# Substitutions in a minibinder against reactive intermediate/imine deaminase

The target is reactive intermediate/imine deaminase from Pseudomonadota.

Target sequence: MKYKTVNKEKKNTPYSDAVEIGDFIQFSGMLGLGENGLVDGGVEAETHQIFKNLKDGLNYYDLDYSNVVKSLVMLKNMDDFPKFNEIYVSYFNEPLPVRSSFGVTDLAMGGCVEIEFLAHK

Starting binder sequence: SLSREEKNAILDAMLPAVSKALGQPVTFKDIVSAPVYPVDDKKGNVFYYAIIYVEVGGRRYRVIAILEPDGSVEIMIVADITDLPR

However plausible they seem, the structures and binding effects described here are computed predictions, not measurements.

1. The first mutant has alanine in place of the binder's Tyr49, and predicted affinity is higher than for the starting design. Both side chains, on strand 2, rest against target His48. Binder Phe47 now meets target Gln49 and Lys52, and binder Asp41 settles against target Asn36, although binder Arg62 loses its hydrogen bond to target Asn93. Removing the bulky ring may let the surrounding sheet fit more closely. This becomes the best design so far.

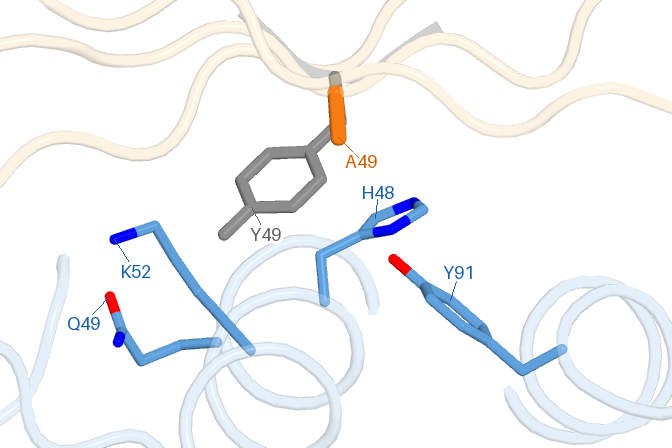
Alanine in place of Tyr49, with the old side chain gray, the new one orange, and target His48, Gln49, Lys52 and Tyr91 blue. In every panel, a dashed line is a polar contact in that particular model; only those that persist from model to model count as bonds in the text.

2. With tryptophan in place of Met76, on strand 4, predicted affinity is far lower than for the best design so far. Methionine lies against target Lys52, Lys55 and Tyr91, whereas the mutant cannot be placed reliably on the target. A flexible chain probably fits among these residues where a large, rigid ring cannot. Met76 stays.

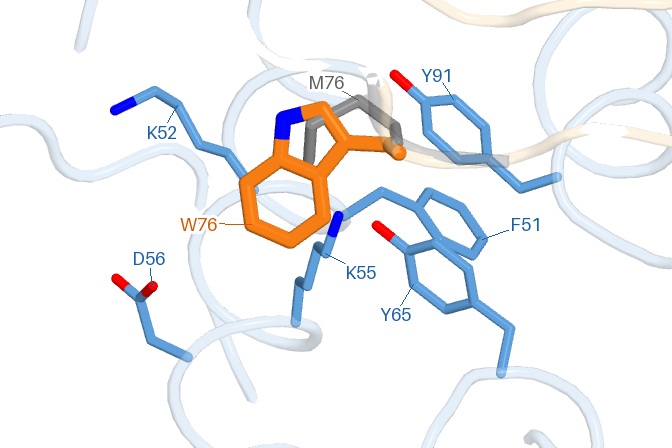
Tryptophan in place of Met76, overlaid on the earlier design's pose, with target residues including Lys52, Lys55 and Tyr91.

3. Proline in place of Asp40 and asparagine in place of Ile77 together give higher predicted affinity. On strand 1, binder Asp40 sits close to the like charge of the target's own Asp40. Proline removes that charge, keeps the hydrogen bond between the backbones and rests against the target residue. On strand 4, Asn77 trades isoleucine's contacts with target Tyr65, Tyr91 and Phe92 for a hydrogen bond to target Asn93, which also bonds to the backbone of binder Val78. Relief of repulsion, the new hydrogen bonds or both could be responsible. Both substitutions are carried forward.

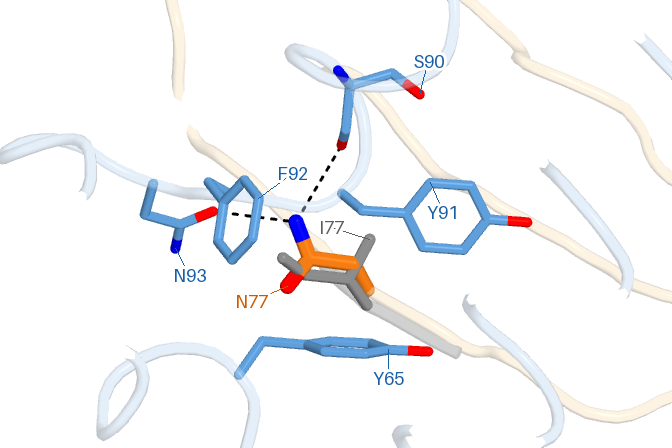
Asparagine in place of Ile77, with target Tyr65, Ser90, Tyr91, Phe92 and Asn93.

4. This mutant carries tryptophan in place of Lys42 and tyrosine in place of Ile75, and its predicted affinity is far lower. Lys42, in a loop, forms a salt bridge with target Asp40, while tryptophan only grazes target Asn36. On strand 4, position 75 loses its backbone hydrogen bond to target Lys55. Binder Ile66 and Met76 also part from target Lys52. The rings seem to offer little in return, though their effects cannot be separated. Neither is kept.

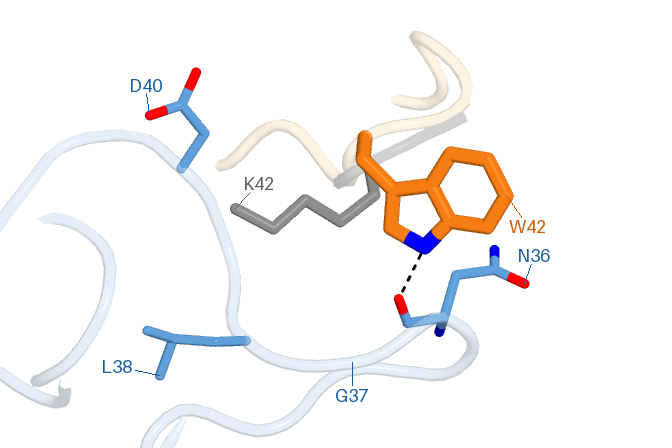
Tryptophan in place of Lys42, with target Asn36, Gly37, Leu38 and Asp40.

5. Methionine in place of Arg62 and tyrosine in place of Ile64, both on strand 3, make predicted affinity much lower. Methionine still touches target Ser90 but cannot supply arginine's hydrogen bond to the backbone of target Phe92. Tyrosine keeps contact with target Tyr91, leaves Ser90 and hydrogen-bonds to His48, while binder Asn77 loses its bond to target Asn93. Lost polar contacts, crowding by the ring or both may outweigh the new bond. The pair is dropped.

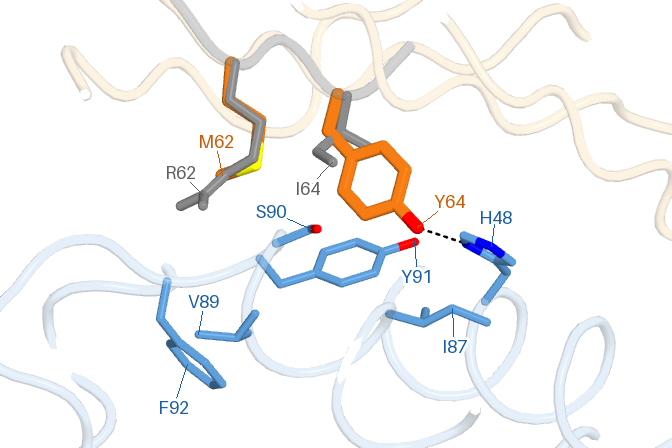
Methionine in place of Arg62 and tyrosine in place of Ile64, with target residues including His48, Ser90, Tyr91 and Phe92.

6. With asparagine in place of Ala49 and isoleucine in place of Asn77, predicted affinity is lower. Asn49 adds hydrogen bonds to target His48 and Tyr91. Ile77 returns to target Tyr65 and Tyr91, but binder positions 77 and 78 no longer bond to target Asn93, which pairs with binder Arg62 instead. Binder Phe47 leaves target Gln49, and binder Glu74 gains a salt bridge to target Lys52. Either substitution could cause the decline, and new polar contacts evidently do not guarantee a gain. Ala49 and Asn77 remain.

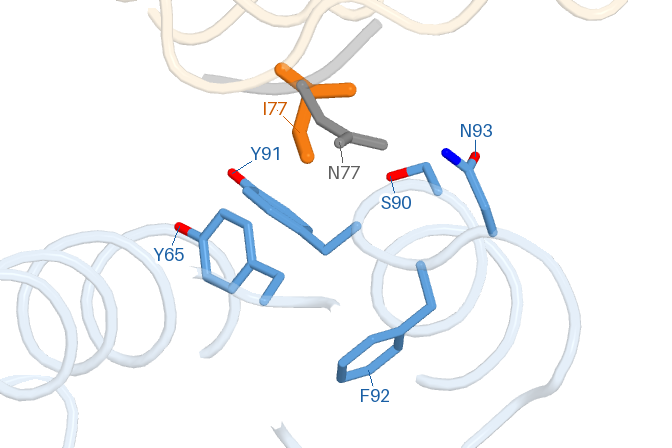
Isoleucine in place of Asn77, with target Tyr65, Ser90, Tyr91, Phe92 and Asn93.

7. Leucine in place of Asn77 gives far lower predicted affinity. Leucine's side chain cannot make the hydrogen bond to target Asn93, and no dependable model of the complex emerges. Designs with the equally nonpolar isoleucine do dock, so leucine's shape may matter as well as the missing amide. Asn77 is retained.

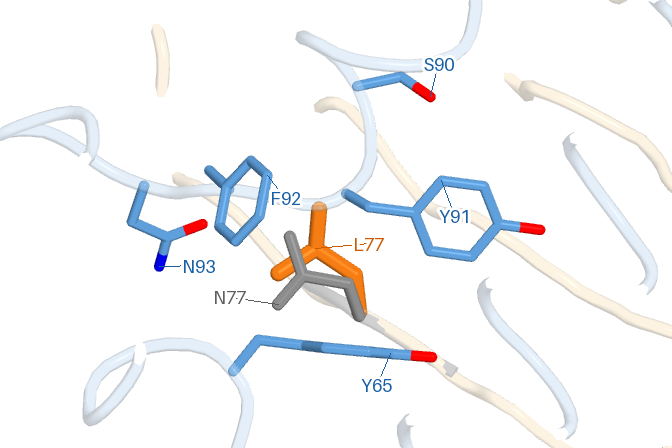
Leucine in place of Asn77, overlaid on the earlier design's pose, with target residues including Tyr65, Tyr91 and Asn93.

8. With proline in place of Glu68, on strand 3, predicted affinity is lower. Glutamate forms a salt bridge with target Lys52, whereas proline makes no lasting contact. The lost charge pair is a likely cause, and proline, which lacks a backbone amide hydrogen, may also disturb the strand. Glu68 stays.

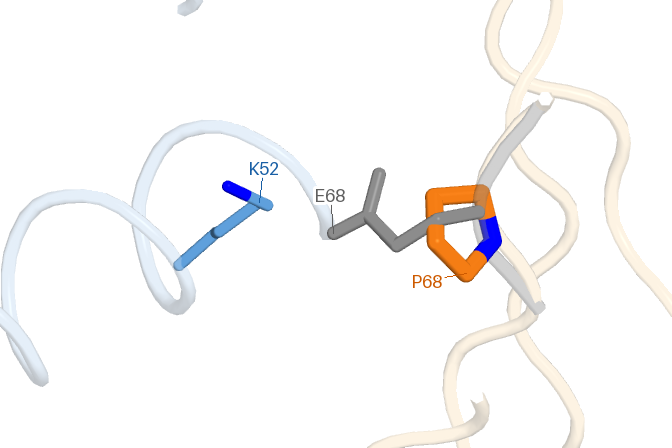
Proline in place of Glu68, with target Lys52.

9. The next mutant has valine in place of Ile64, and predicted affinity is higher. Valine is a carbon smaller but still touches target Ser90 and Tyr91. Around it, binder Arg62 gains a hydrogen bond to the backbone of target Val89, and binder Met76 and Asn77 close against target Tyr91. Less bulk plausibly lets these neighbours approach the target helix, consistent with the poor showing of the mutant containing Tyr64. This is now the best design so far.

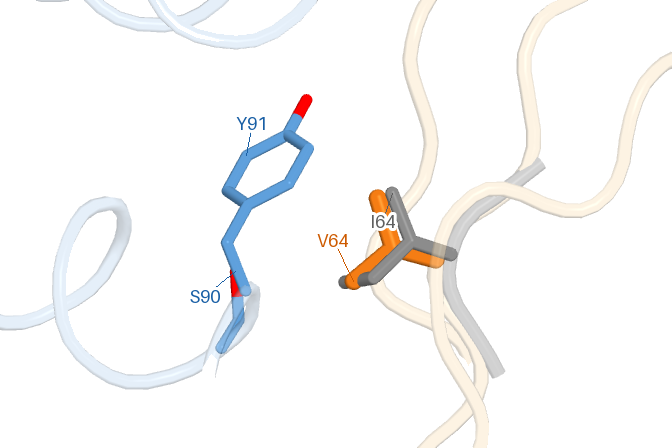
Valine in place of Ile64, with target Ser90 and Tyr91.

10. Threonine in place of Val32 leaves predicted affinity about the same. Neither residue at this loop position keeps in contact with the target, so the added hydroxyl has no apparent partner there. Val32 stays.

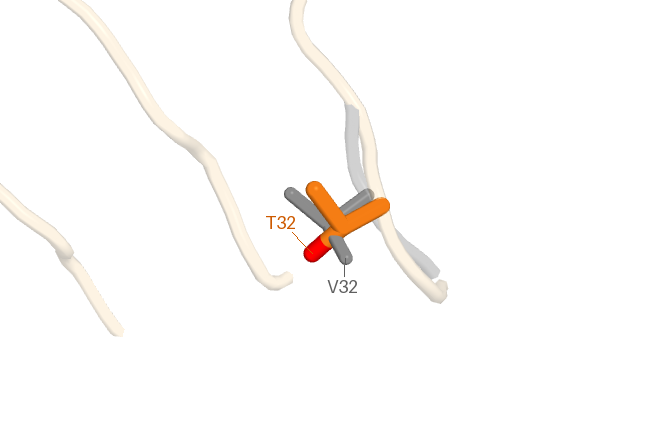
Threonine in place of Val32, with no target residue near enough to draw.

11. With threonine in place of Lys43, predicted affinity is essentially unchanged. Both loop residues lean on target Asn36, suggesting that this contact needs neither lysine's length nor its charge. The substitution is not adopted.

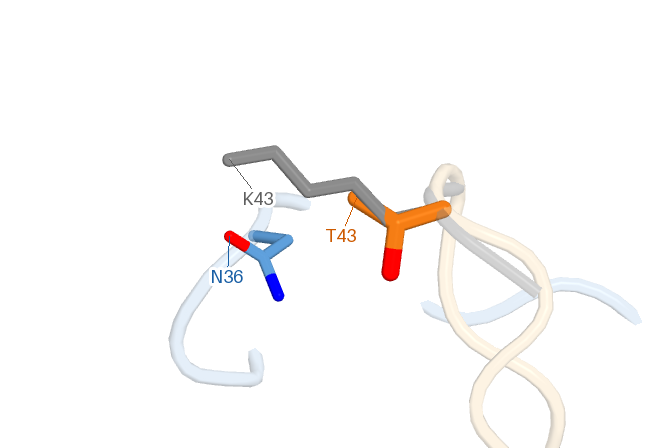
Threonine in place of Lys43, with target Asn36.

12. Asparagine in place of Tyr37, on strand 1, yields similar predicted affinity. Tyrosine spans target Glu44, His48 and Ile87, while asparagine gives up Ile87 and adds a hydrogen bond to His48. Elsewhere, binder Ile51 reaches target Glu86, and binder Ile75 loses its backbone bond to target Lys55. Gains and losses appear to cancel, and Tyr37 remains.

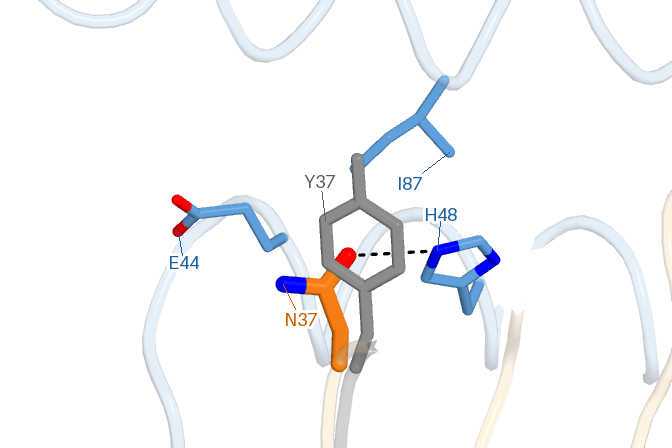
Asparagine in place of Tyr37, with target Glu44, His48 and Ile87.

13. This mutant has lysine in place of Pro38, and predicted affinity hardly moves. Either residue on strand 1 only brushes target Ala45. A new contact between binder Phe47 and target His48 brings no evident benefit, so Pro38 stays.

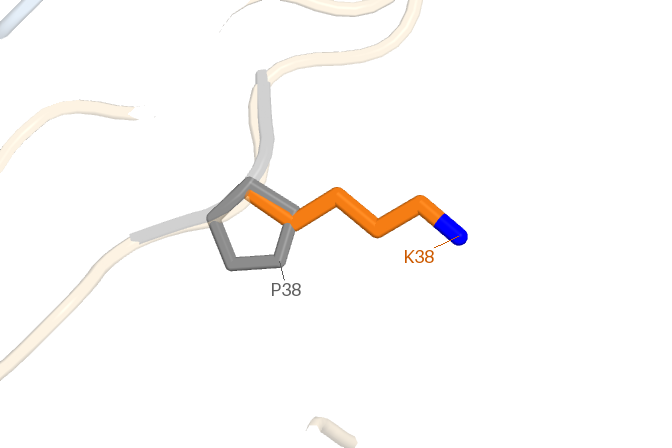
Lysine in place of Pro38, with no target residue close enough to show.

14. Tryptophan in place of Met76, combined with leucine in place of Asn77, makes predicted affinity far lower. In the best design so far, Met76 lies against target Lys52, Lys55 and Tyr91, while binder Asn77 hydrogen-bonds to target Asn93 and the backbone of Ser90 and Tyr91. As with each substitution alone, the mutant has no trustworthy bound arrangement. Neither rescues the other, and both are discarded.

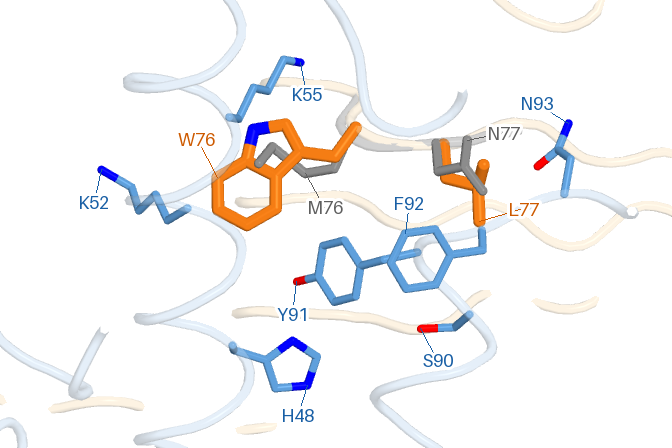
Tryptophan in place of Met76 and leucine in place of Asn77, overlaid on the earlier design's pose, with target residues including Lys52, Lys55, Tyr91 and Asn93.

15. With valine in place of Ile66, on strand 3, predicted affinity is about level. Isoleucine rests against target Lys52, which the shorter valine scarcely reaches. That contact seems to contribute little, and the trimming that helps at binder position 64 brings no gain here. Ile66 is kept.

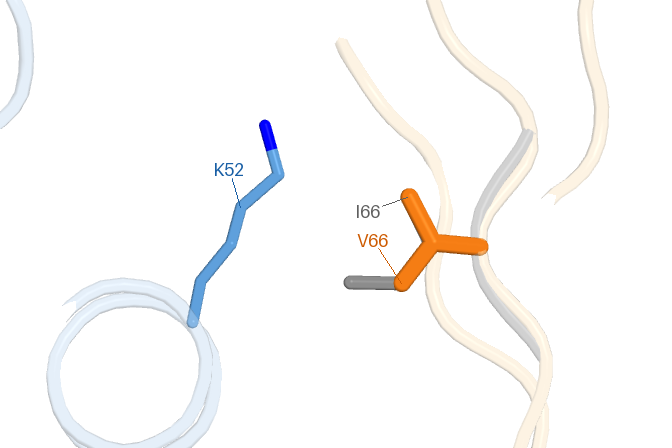
Valine in place of Ile66, with target Lys52.

16. Lysine in place of Asp83 has little effect on predicted affinity. This loop position has no persistent target contact with either residue, which probably explains why even a charge reversal is tolerated. Asp83 stays.

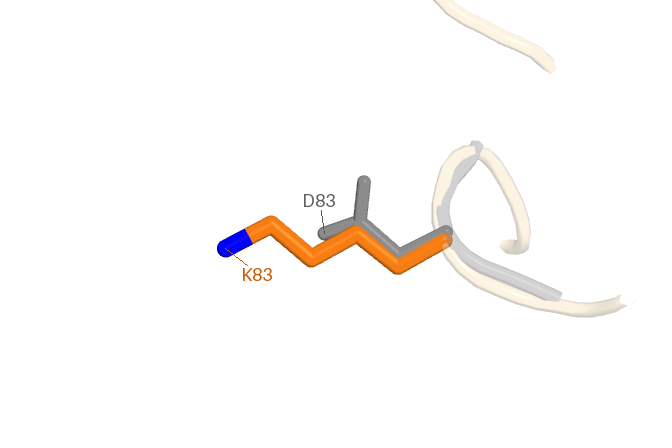
Lysine in place of Asp83, with no target residue near enough to draw.

17. With leucine in place of Lys43, predicted affinity is much the same. Leucine touches target Asn36, as lysine and threonine do, so charged, polar and nonpolar side chains all seem acceptable in this part of the loop. Lys43 remains.

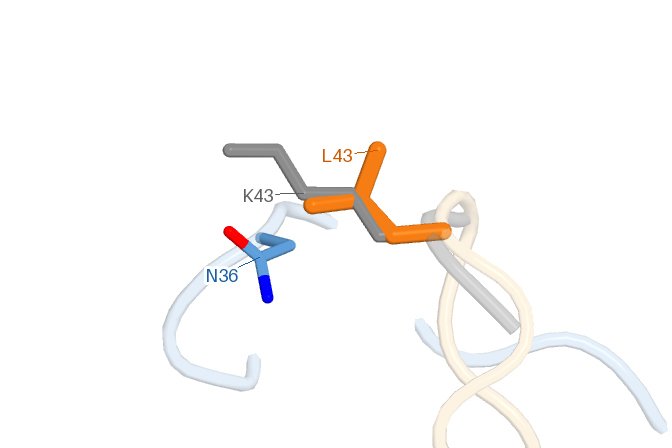
Leucine in place of Lys43, with target Asn36.

18. Leucine in place of Ile66 and alanine in place of Val78 leave predicted affinity roughly unchanged. Leucine preserves the contact with target Lys52. Alanine, on strand 4, loses the backbone hydrogen bond to target Asn93 and only skims that residue. The bond may be dispensable, unless leucine offsets its loss. Neither substitution is carried forward.

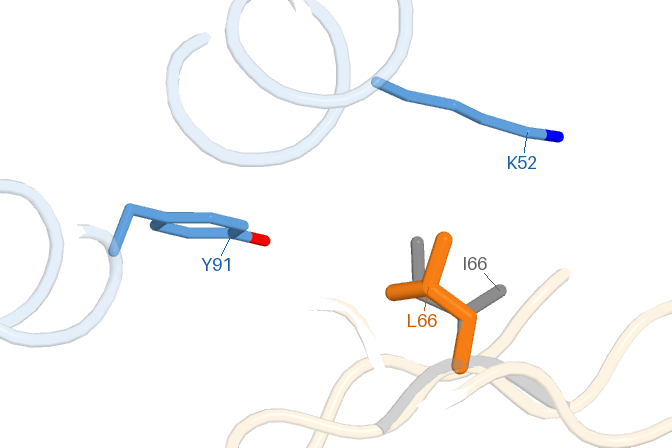
Leucine in place of Ile66, with target Lys52 and Tyr91.

19. This mutant pairs asparagine in place of Asp30 with tyrosine in place of Phe47, and predicted affinity holds about steady. Loop position 30 has no stable target contact before or after. On strand 2, tyrosine keeps the ring against target Gln49 and Lys52 and adds a hydrogen bond to Gln49, which perhaps only replaces bonds to water. The best design so far stands.

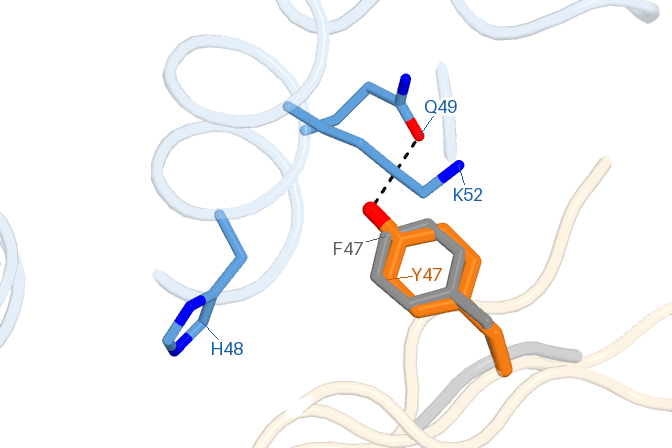
Tyrosine in place of Phe47, with target His48, Gln49 and Lys52.

The best design overall is mutant 9, with proline in place of Asp40, alanine in place of Tyr49, valine in place of Ile64 and asparagine in place of Ile77. Its predicted affinity is far higher than that of the starting design, and its interface is modelled with confidence.

Final binder sequence: SLSREEKNAILDAMLPAVSKALGQPVTFKDIVSAPVYPVPDKKGNVFYAAIIYVEVGGRRYRVVAILEPDGSVEIMNVADITDLPR

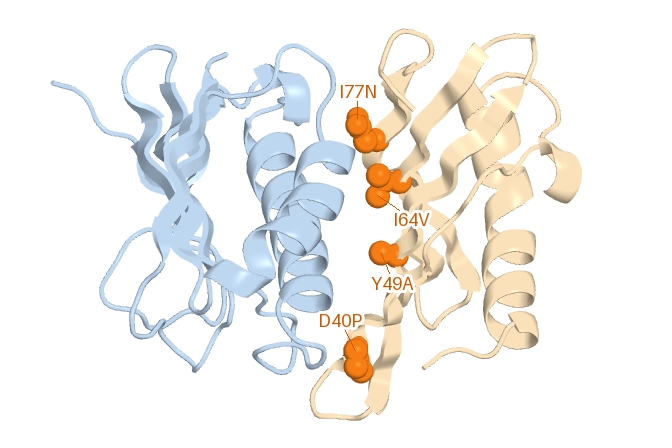
The whole final complex, with the target pale blue, the binder pale orange and the side chains that differ from the start as orange spheres.

Against this target, the predictions favor a sheet with small side chains at two points facing the helices: alanine at binder position 49, against target His48, and valine at 64, against target Ser90 and Tyr91. On strand 4 they favor a flexible methionine at 76, among target Lys52, Lys55 and Tyr91, and asparagine at 77, bonding to target Asn93 and the nearby backbone. An acidic residue at binder position 68 suits target Lys52. Less certain, because they are tested only in pairs, are an uncharged residue at binder position 40 and lysine at 42 beside target Asp40, and arginine at 62 reaching the target backbone.

The predictions argue against tryptophan at binder position 76, leucine at 77, proline at 68 and tyrosine at 49. Paired substitutions also cast doubt on large rings at 42, 64 and 75. The changes tried at binder positions 30, 32, 37, 38, 43, 47, 66, 78 and 83 make little difference. Overall, higher predicted affinity goes with a close, uncrowded fit and with polar groups matched to the target's charges and exposed backbone.